Nanobody design against a Sphingopyxis antibiotic biosynthesis monooxygenase

The binder covers a surface made mostly of one helix and a neighbouring strand of the target, an antibiotic biosynthesis monooxygenase from Sphingopyxis. The helix mixes charged and nonpolar side chains, and the strand carries two histidines, a cysteine and an isoleucine. A short loop and part of another helix lie at the margins.

Target sequence: MILITGHVILTPEHRERMIALGAEHSARSRGEPGCLAHHCHIDAVPRQARDGSAYECLTFVEEWESVDAVRAHFALPAARAFVADMRALSPQPPAIRIYAAEDMTAKLMG

Starting nanobody (VHH): EVQLVESGGGLVQPGGSLRLSCAASGFTFSEAIFGWFRQAPGQEREFVALISRSGDRTDYEDSAKGRFTISRDNAKNTVYLQMNSLKPEDTGVYFCAAFLISRRTGLAYAYWGQGTQVTVSS

Predicted complex (target, then binder):
């Protein structure tokens, strides 16, 4: 299983457009082969920059069956367009972490 | 049940105008961000216009700026797209979309209508 966490910084200027594009991307991704979960949300509490100013993030949590499913997802024109849009609309590139993960629930909670 | 029903599409000559409507039901209208997207044959669906929950902010793709106006009427639970100076490149199926953020979880949801056809040809 592959776990992906990511976020993009929202700007006041593009806030609604980024939310709309993120919600569309997440809904479409849930229908892709090998997608086990894909969620998009706004942080409950704004984050603080080093200068003390507040900012918001659009956050993604994703679960995929395999590396191959993730590679297929990243190769889709719609997924590439979404990433390009986030780079254009956010002051920073999307921050993404990708993990090979094992579900430990039964072992640790059992 | 969330429903978005588009209307107002049709055949129009280049330079003409159309007004699209989107009747929304099944959710609190004032809580949603609305958008219009279009899909030409063989193409992916692309962003056209967006309007904020309060209506005080709008956003447009570059080719629509100055020609298209998105608006909302909270009393009628309806979103509009006024399209002026239409070009053949504007041809496609136009979809209304609603985007909601859960106040409990912060999750963002997208809902889509079935689309209305716009054809611009001489």
């Amino acid at each position: 299983m592959i776990l992906i966490t990511g976020h993009v910084i929202l700007t006041p200027e593009h806030r609604e457009r980024m939310i709309a594009l993120g919600a569309e991307h997440s809904a479409r991704s849930r229908g892709e082969p090998g997608c086990l979960a894909h969620h998009c949300h706004i942080d409950a509490v704004p984050r603080q920059a080093r200068d003390g100013s507040a900012y918001e993030c659009l956050t993604f949590v994703e679960e995929w069956e395999s590396v191959d499913a993730v590679r297929a997802h990243f190769a889709l024109p719609a997924a590439r367009a979404f990433v390009a849009d986030m780079r254009a609309l956010s002051p920073q590139p999307p921050a993404i972490r990708i993990y090979a993960a094992e579900d430990m629930t039964a072992k640790l909670m059992g | 049940e969330v429903q978005l029903v588009e209307s107002g599409g049709g055949l129009v000559q280049p330079g003409g105008s159309l007004r699209l409507s989107c009747a929304a039901s099944g959710f609190t209208f004032s809580e949603a961000i609305f958008g219009w997207f279009r899909q030409a044959p063989g193409q992916e669906r692309e962003f056209v216009a967006l309007i904020s929950r309060s209506g005080d902010r709008t956003d447009y793709e570059d080719s629509a700026k100055g020609r298209f106006t998105i608006s909302r009427d909270n009393a009628k639970n309806t979103v509009y797209l006024q399209m002026n100076s239409l070009k053949p490149e504007d041809t496609g199926v136009y979809f209304c979309a609603a985007f909601l953020i859960s106040r409990r979880t912060g999750l963002a949801y997208a809902y889509w209508g079935q689309g209305t056809q716009v054809t611009v040809s001489s």

Every structure and every effect on binding described here is predicted by computation, not measured. Residues are numbered sequentially along each chain, not by an antibody scheme.

In the starting design, the binder's CDR2 and nearby residues gather around target E16 and R17 on the helix. CDR3 lies against target I19 and A20, and its backbone hydrogen bonds to the strand at C40 and I42. Each trial makes one change to the running best, initially the starting design, and is compared with it.

Trial 1 makes the change D59->Q in CDR2, and predicted affinity stays about the same. The aspartate rests against target R17 and forms a salt bridge with it. Glutamine instead hydrogen bonds to target E16 and the backbone of E13, so one set of polar contacts may be compensating for the other. The running best keeps D59.

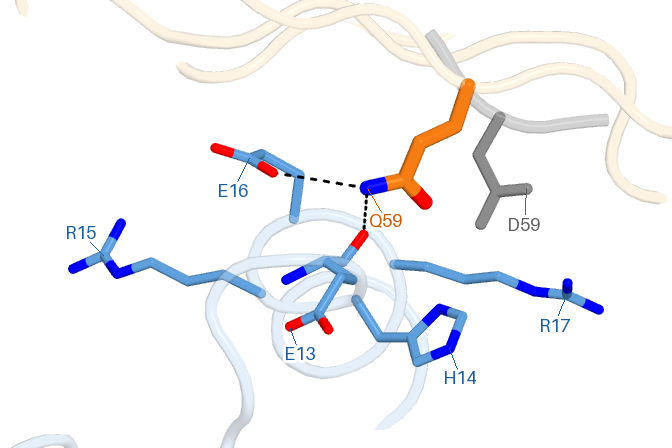
D59->Q beside target E13, E16 and R17, with the old side chain in gray, the new one in orange and target residues in blue. Throughout, dashed lines are the polar contacts of just the one model drawn; the text follows the consensus of the predictions, so the two can differ.

In trial 2, A108->Y in CDR3 makes the modelled interaction weaker. Tyrosine keeps alanine's backbone hydrogen bond to target C40 and adds contact with I19 and I42. However, binder I101 loses target I19, and binder G106 loses its backbone bond to I42. The ring seems to win its place at the expense of its neighbours.

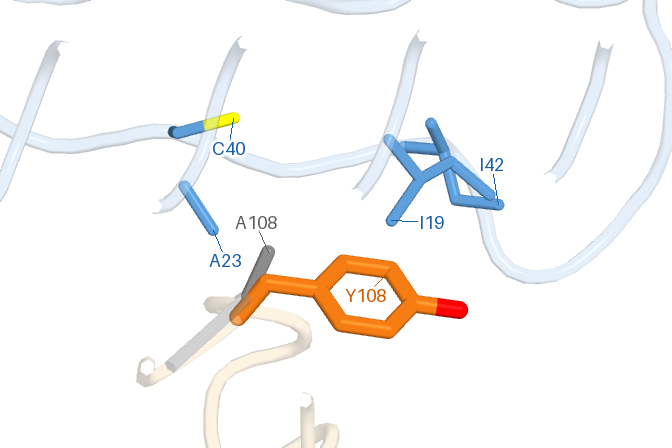
A108->Y with target I19, A23, C40 and I42.

Trial 3 tests I101->M, also in CDR3, and predicted affinity decreases. Isoleucine touches target I19, while methionine reaches both I19 and I42, so the contacts alone do not explain the decline. A flexible side chain may cost more to hold in place than a compact, branched one.

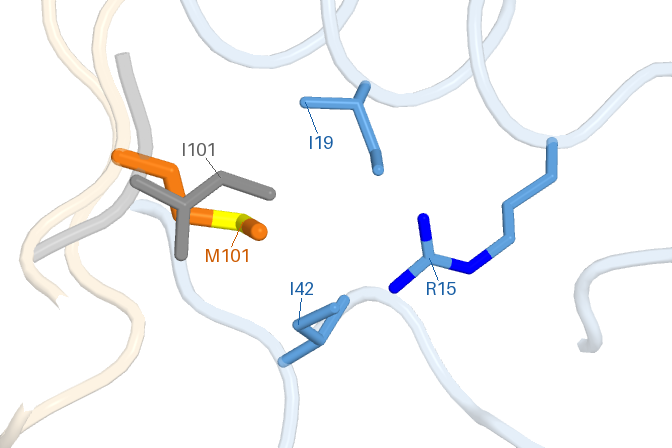
I101->M near target R15, I19 and I42.

With A108->F in trial 4, the modelled interaction gets much weaker. The alanine design has a backbone bond to target C40, but the phenylalanine design cannot be placed reliably on the target, so its contacts are uncertain. Taken with the tyrosine result, this suggests too little room for an aromatic ring.

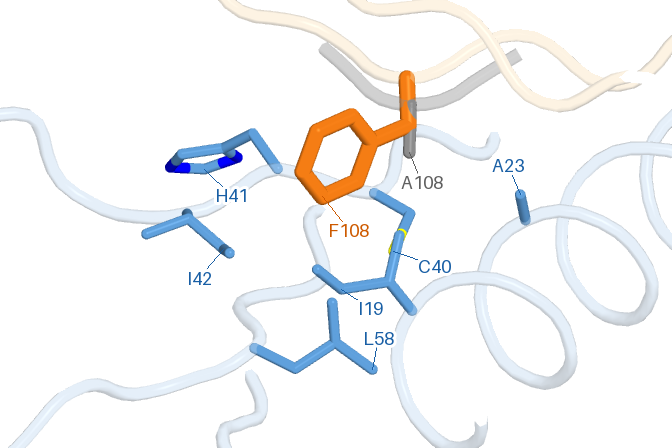
A108->F shown with target I19, A23, C40 and I42.

Trial 5 brings R57->K to CDR2, and predicted affinity increases. Arginine hydrogen bonds to the backbone of target P12. Lysine keeps that bond, adds one to the backbone of E13 and forms a salt bridge with E16. Both side chains are positive, so the gain probably comes from how lysine's compact charged tip fits between the loop carbonyls and the glutamate. K57 is carried forward.

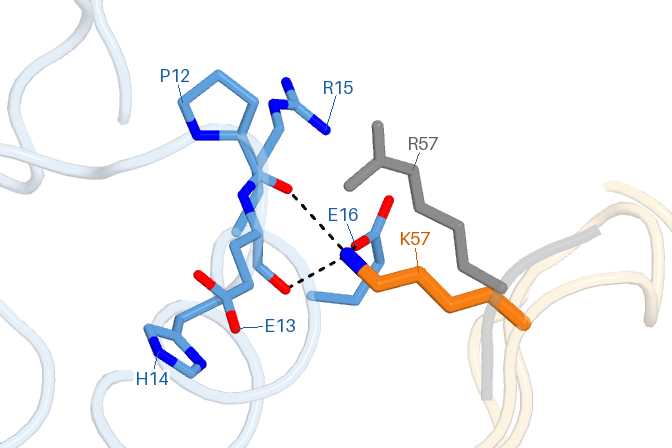
R57->K beside target P12, E13 and E16.

Trial 6, I101->F in CDR3, gives a large decrease in predicted affinity. The isoleucine lies against target I19, whereas phenylalanine leaves it and touches I42. A broad, rigid ring may be unable to settle where the branched side chain does.

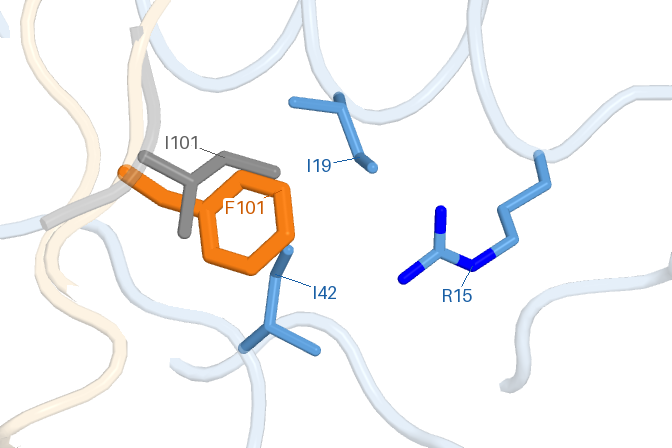
I101->F with target R15, I19 and I42.

The change in trial 7 is L107->E in CDR3, and the modelled interaction gets stronger. Leucine rests on target H39 and H41. Glutamate maintains both contacts and adds a hydrogen bond to H39. Its carbon stem can lie along a histidine ring while its carboxylate accepts a hydrogen bond, which may account for the gain. Elsewhere, binder E44 picks up target P77, and binder F99 loses A23. E107 joins K57 in the running best.

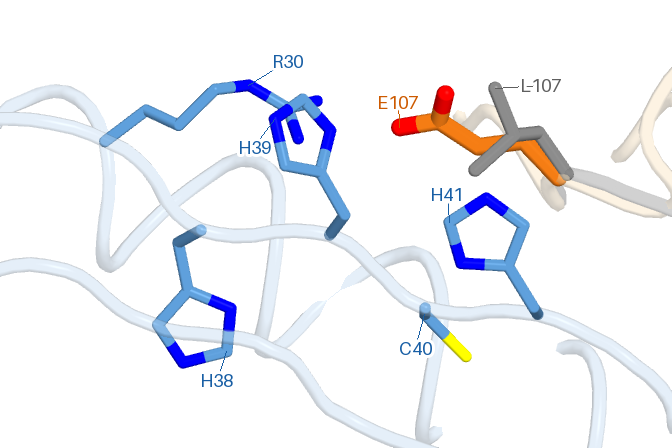
L107->E next to target H39, C40 and H41.

In trial 8, A108->V leaves predicted affinity essentially unchanged. Valine retains the backbone bond to target C40 and adds nonpolar contact with I19, A23 and C40. Other contacts come and go: binder F99 regains target A23, for example, while K57 loses its bond to E13. A small branched residue appears to fit without net benefit, and A108 stays.

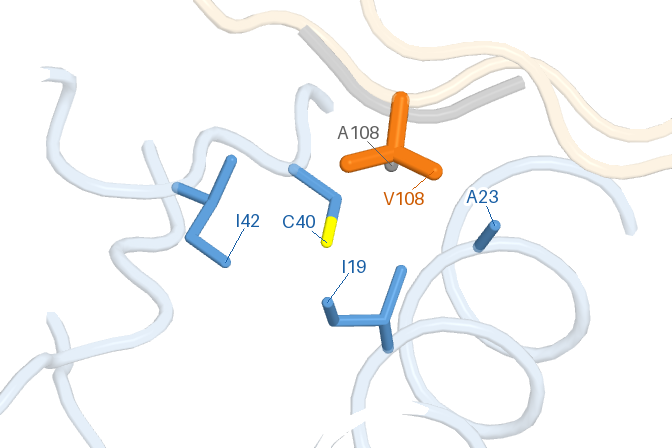
A108->V among target I19, A23, C40 and I42.

Trial 9 makes the change E107->N, and the modelled interaction weakens. Where glutamate bonds to target H39 and lies against both histidines, asparagine only grazes H39, C40 and H41. It is uncharged and one carbon shorter, and may lack the reach to engage the rings.

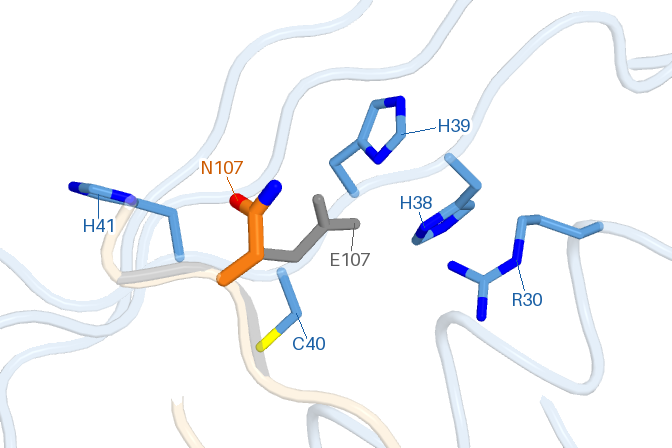
E107->N beside target H39, C40 and H41.

With F99->T in CDR3, trial 10 sees predicted affinity decrease sharply. Phenylalanine covers target A20, but threonine finds no lasting contact. The binder shifts on the target, and K57 loses its bonds to P12 and E13 along with its salt bridge to E16. A large ring seated over the small alanine may therefore help position the whole binder.

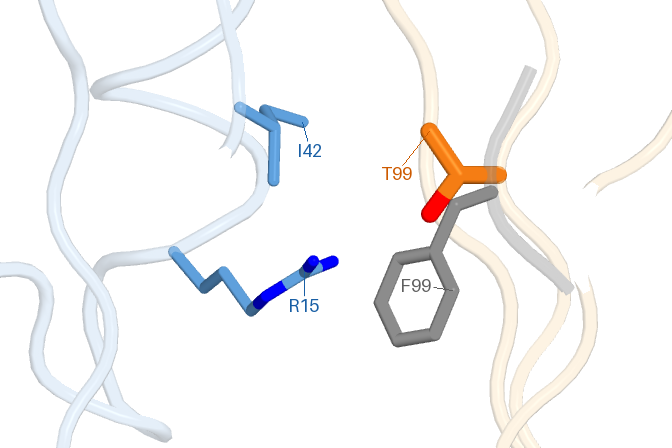
F99->T with target R15 and I42, the old binder overlaid on the new pose.

Trial 11 tests G106->L in CDR3, and the modelled interaction is about as strong as before. Leucine preserves glycine's backbone hydrogen bond to target I42 and adds side-chain contact with I42 and A44. There seems to be room for a side chain here but little reward for it, and G106 remains.

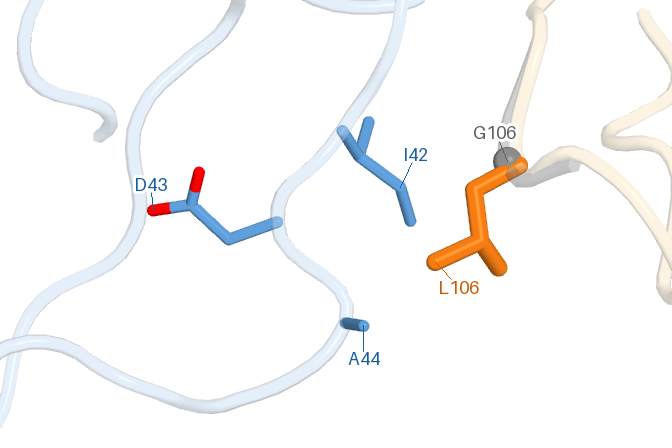
G106->L near target I42, D43 and A44.

In trial 12, L50->E in CDR2 decreases predicted affinity. Leucine lies against target E16 and R17. Glutamate forms a salt bridge with R17 but no longer touches E16, and binder E44 loses target P77 and A78, although binder I33 and R53 gain contacts. Placing another negative charge near target E16 and binder D59 may cost more than the salt bridge returns.

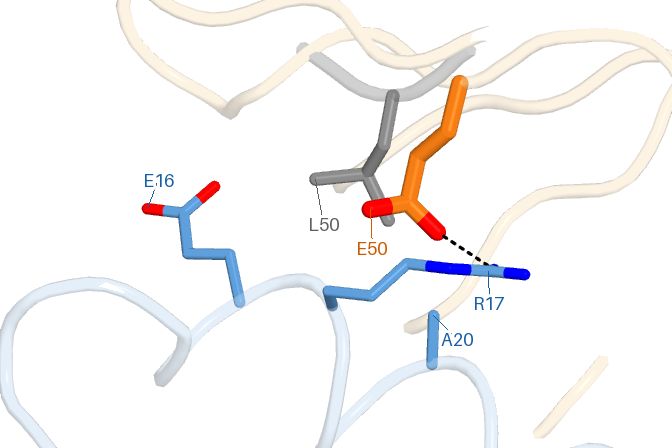
L50->E with target E16, R17 and A20.

Trial 13 introduces I101->P, and the modelled interaction becomes far weaker. In the running best, isoleucine spans target I19 and I42, while proline touches only I42. Proline also restricts the backbone, which could distort CDR3. Like phenylalanine at this position, it gives up I19, suggesting that this contact matters.

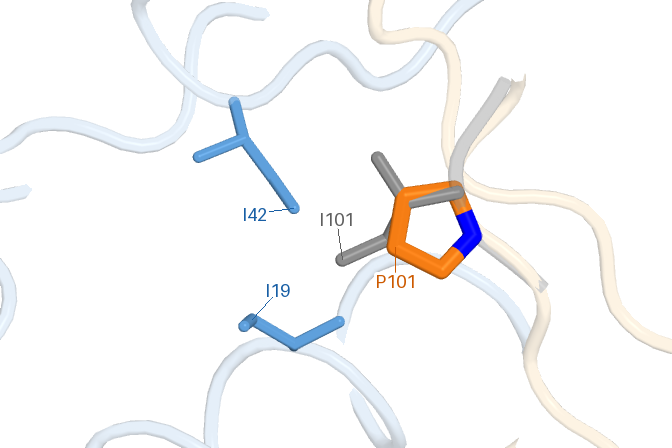
I101->P beside target I19 and I42.

The change in trial 14 is E107->Q, and predicted affinity decreases. Glutamine has the same hydrogen bond to target H39 and the same contact with H39 and H41, so the contacts do not distinguish the two. With shape nearly unchanged, the loss of negative charge is a plausible cause.

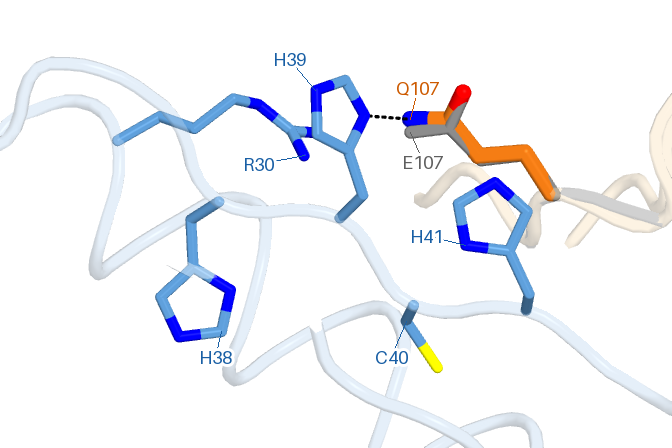
E107->Q near target R30, H39 and H41.

In trial 15, L50->I makes the modelled interaction stronger. Both isomers rest on target E16 and R17, and the differences lie around them. Binder I33 gains contact with target I19, S52 meets E16, and the backbone of Y60 hydrogen bonds to R17. Meanwhile, binder E44 loses target P77 and K57 loses its bond to E13. Branching closer to the backbone may let the neighbours sit better on the helix. I50 enters the running best.

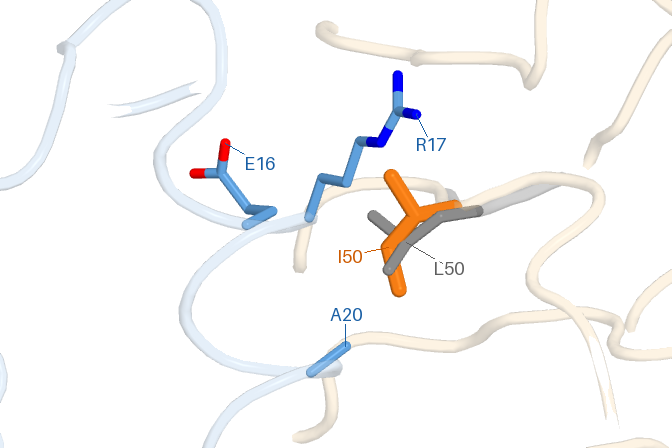
L50->I beside target E16, R17 and A20.

Trial 16, Y109->W in CDR3, makes no clear difference to predicted affinity. Tyrosine only brushes target A23, and tryptophan has similarly faint contact with A23 and R30. The position appears peripheral, and Y109 is kept.

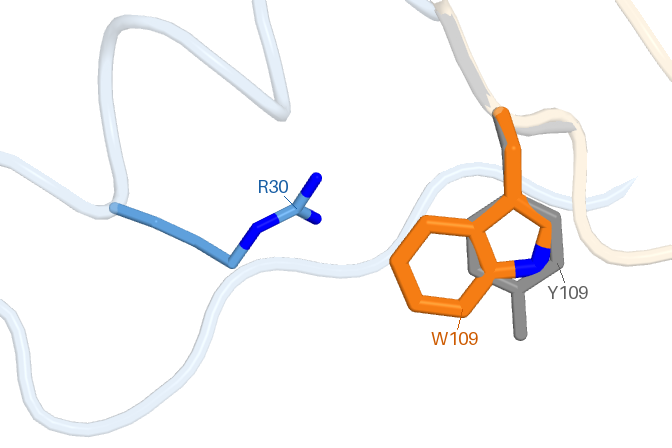
Y109->W with target R30.

Trial 17 repeats A108->V, now with I50 present, and the modelled interaction holds about level. Valine again keeps the backbone bond to target C40 and touches I19, A23 and C40, but binder I101 loses I19. The two binder side chains may compete for the same nonpolar patch. A108 stays.

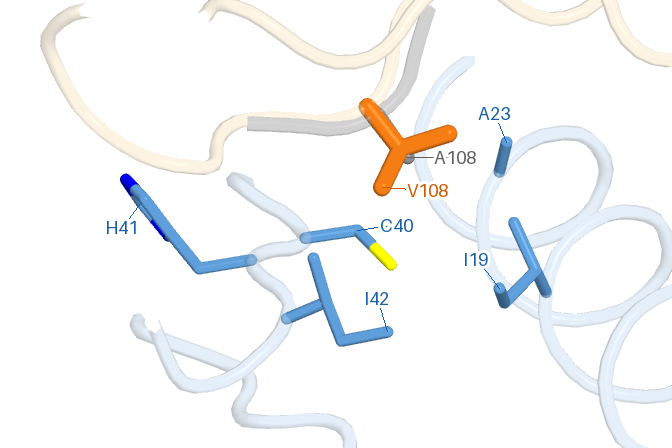
A108->V with target I19, A23, C40 and I42.

With E107->I in trial 18, predicted affinity is about the same. Isoleucine rests on target H39, without glutamate's hydrogen bond or its contact with H41. Charge is thus apparently not the only way to suit this site, though the contacts do not explain why isoleucine matches glutamate when leucine and glutamine do not. E107 is retained.

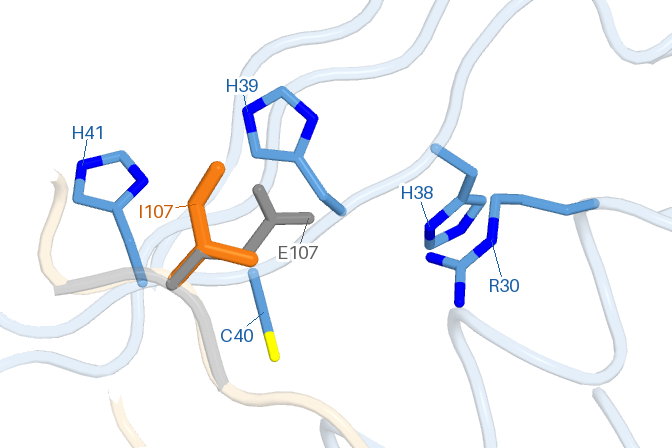
E107->I next to target H39, C40 and H41.

The best design overall carries L50->I, R57->K and L107->E. Its predicted affinity is much higher than that of the starting design, and its interface is modelled with confidence.

Final sequence: EVQLVESGGGLVQPGGSLRLSCAASGFTFSEAIFGWFRQAPGQEREFVAIISRSGDKTDYEDSAKGRFTISRDNAKNTVYLQMNSLKPEDTGVYFCAAFLISRRTGEAYAYWGQGTQVTVSS

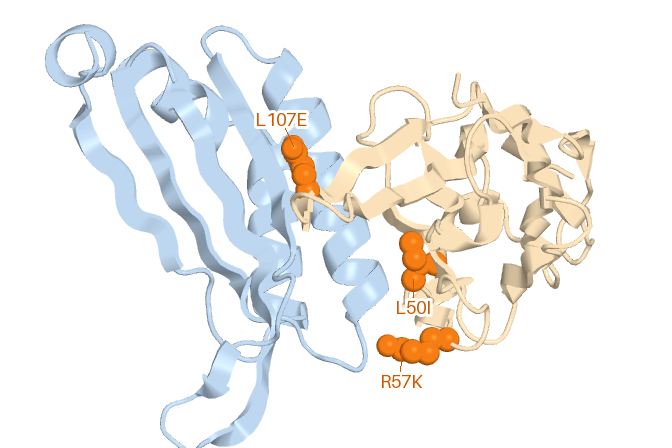
The whole final complex, with the target in pale blue, the binder in pale orange and the side chains that differ from the start as orange spheres.

At the charged end of the target helix, the predictions favor lysine at binder position 57, reaching target E16 and the backbone of P12, and isoleucine at position 50, lying against E16 and R17. Binder D59 pairs with target R17, though glutamine does about as well. Over the nonpolar patch, they favor the large ring of binder F99 on target A20 and A23, and the branched I101 between target I19 and I42.

Along the strand, the predictions favor backbone hydrogen bonds from binder positions 106 and 108 to target I42 and C40, with alanine or valine at 108 and glutamate or isoleucine at 107, facing target H39. Binder positions 106 and 109 accept the larger residues tried, without gain. The changes they disfavor are aromatic rings at 108, threonine at 99, glutamate at 50, amides or a return to leucine at 107, and methionine, phenylalanine or proline at 101. On this surface, an added contact does not reliably raise predicted affinity, so each one should be weighed against what its neighbours lose.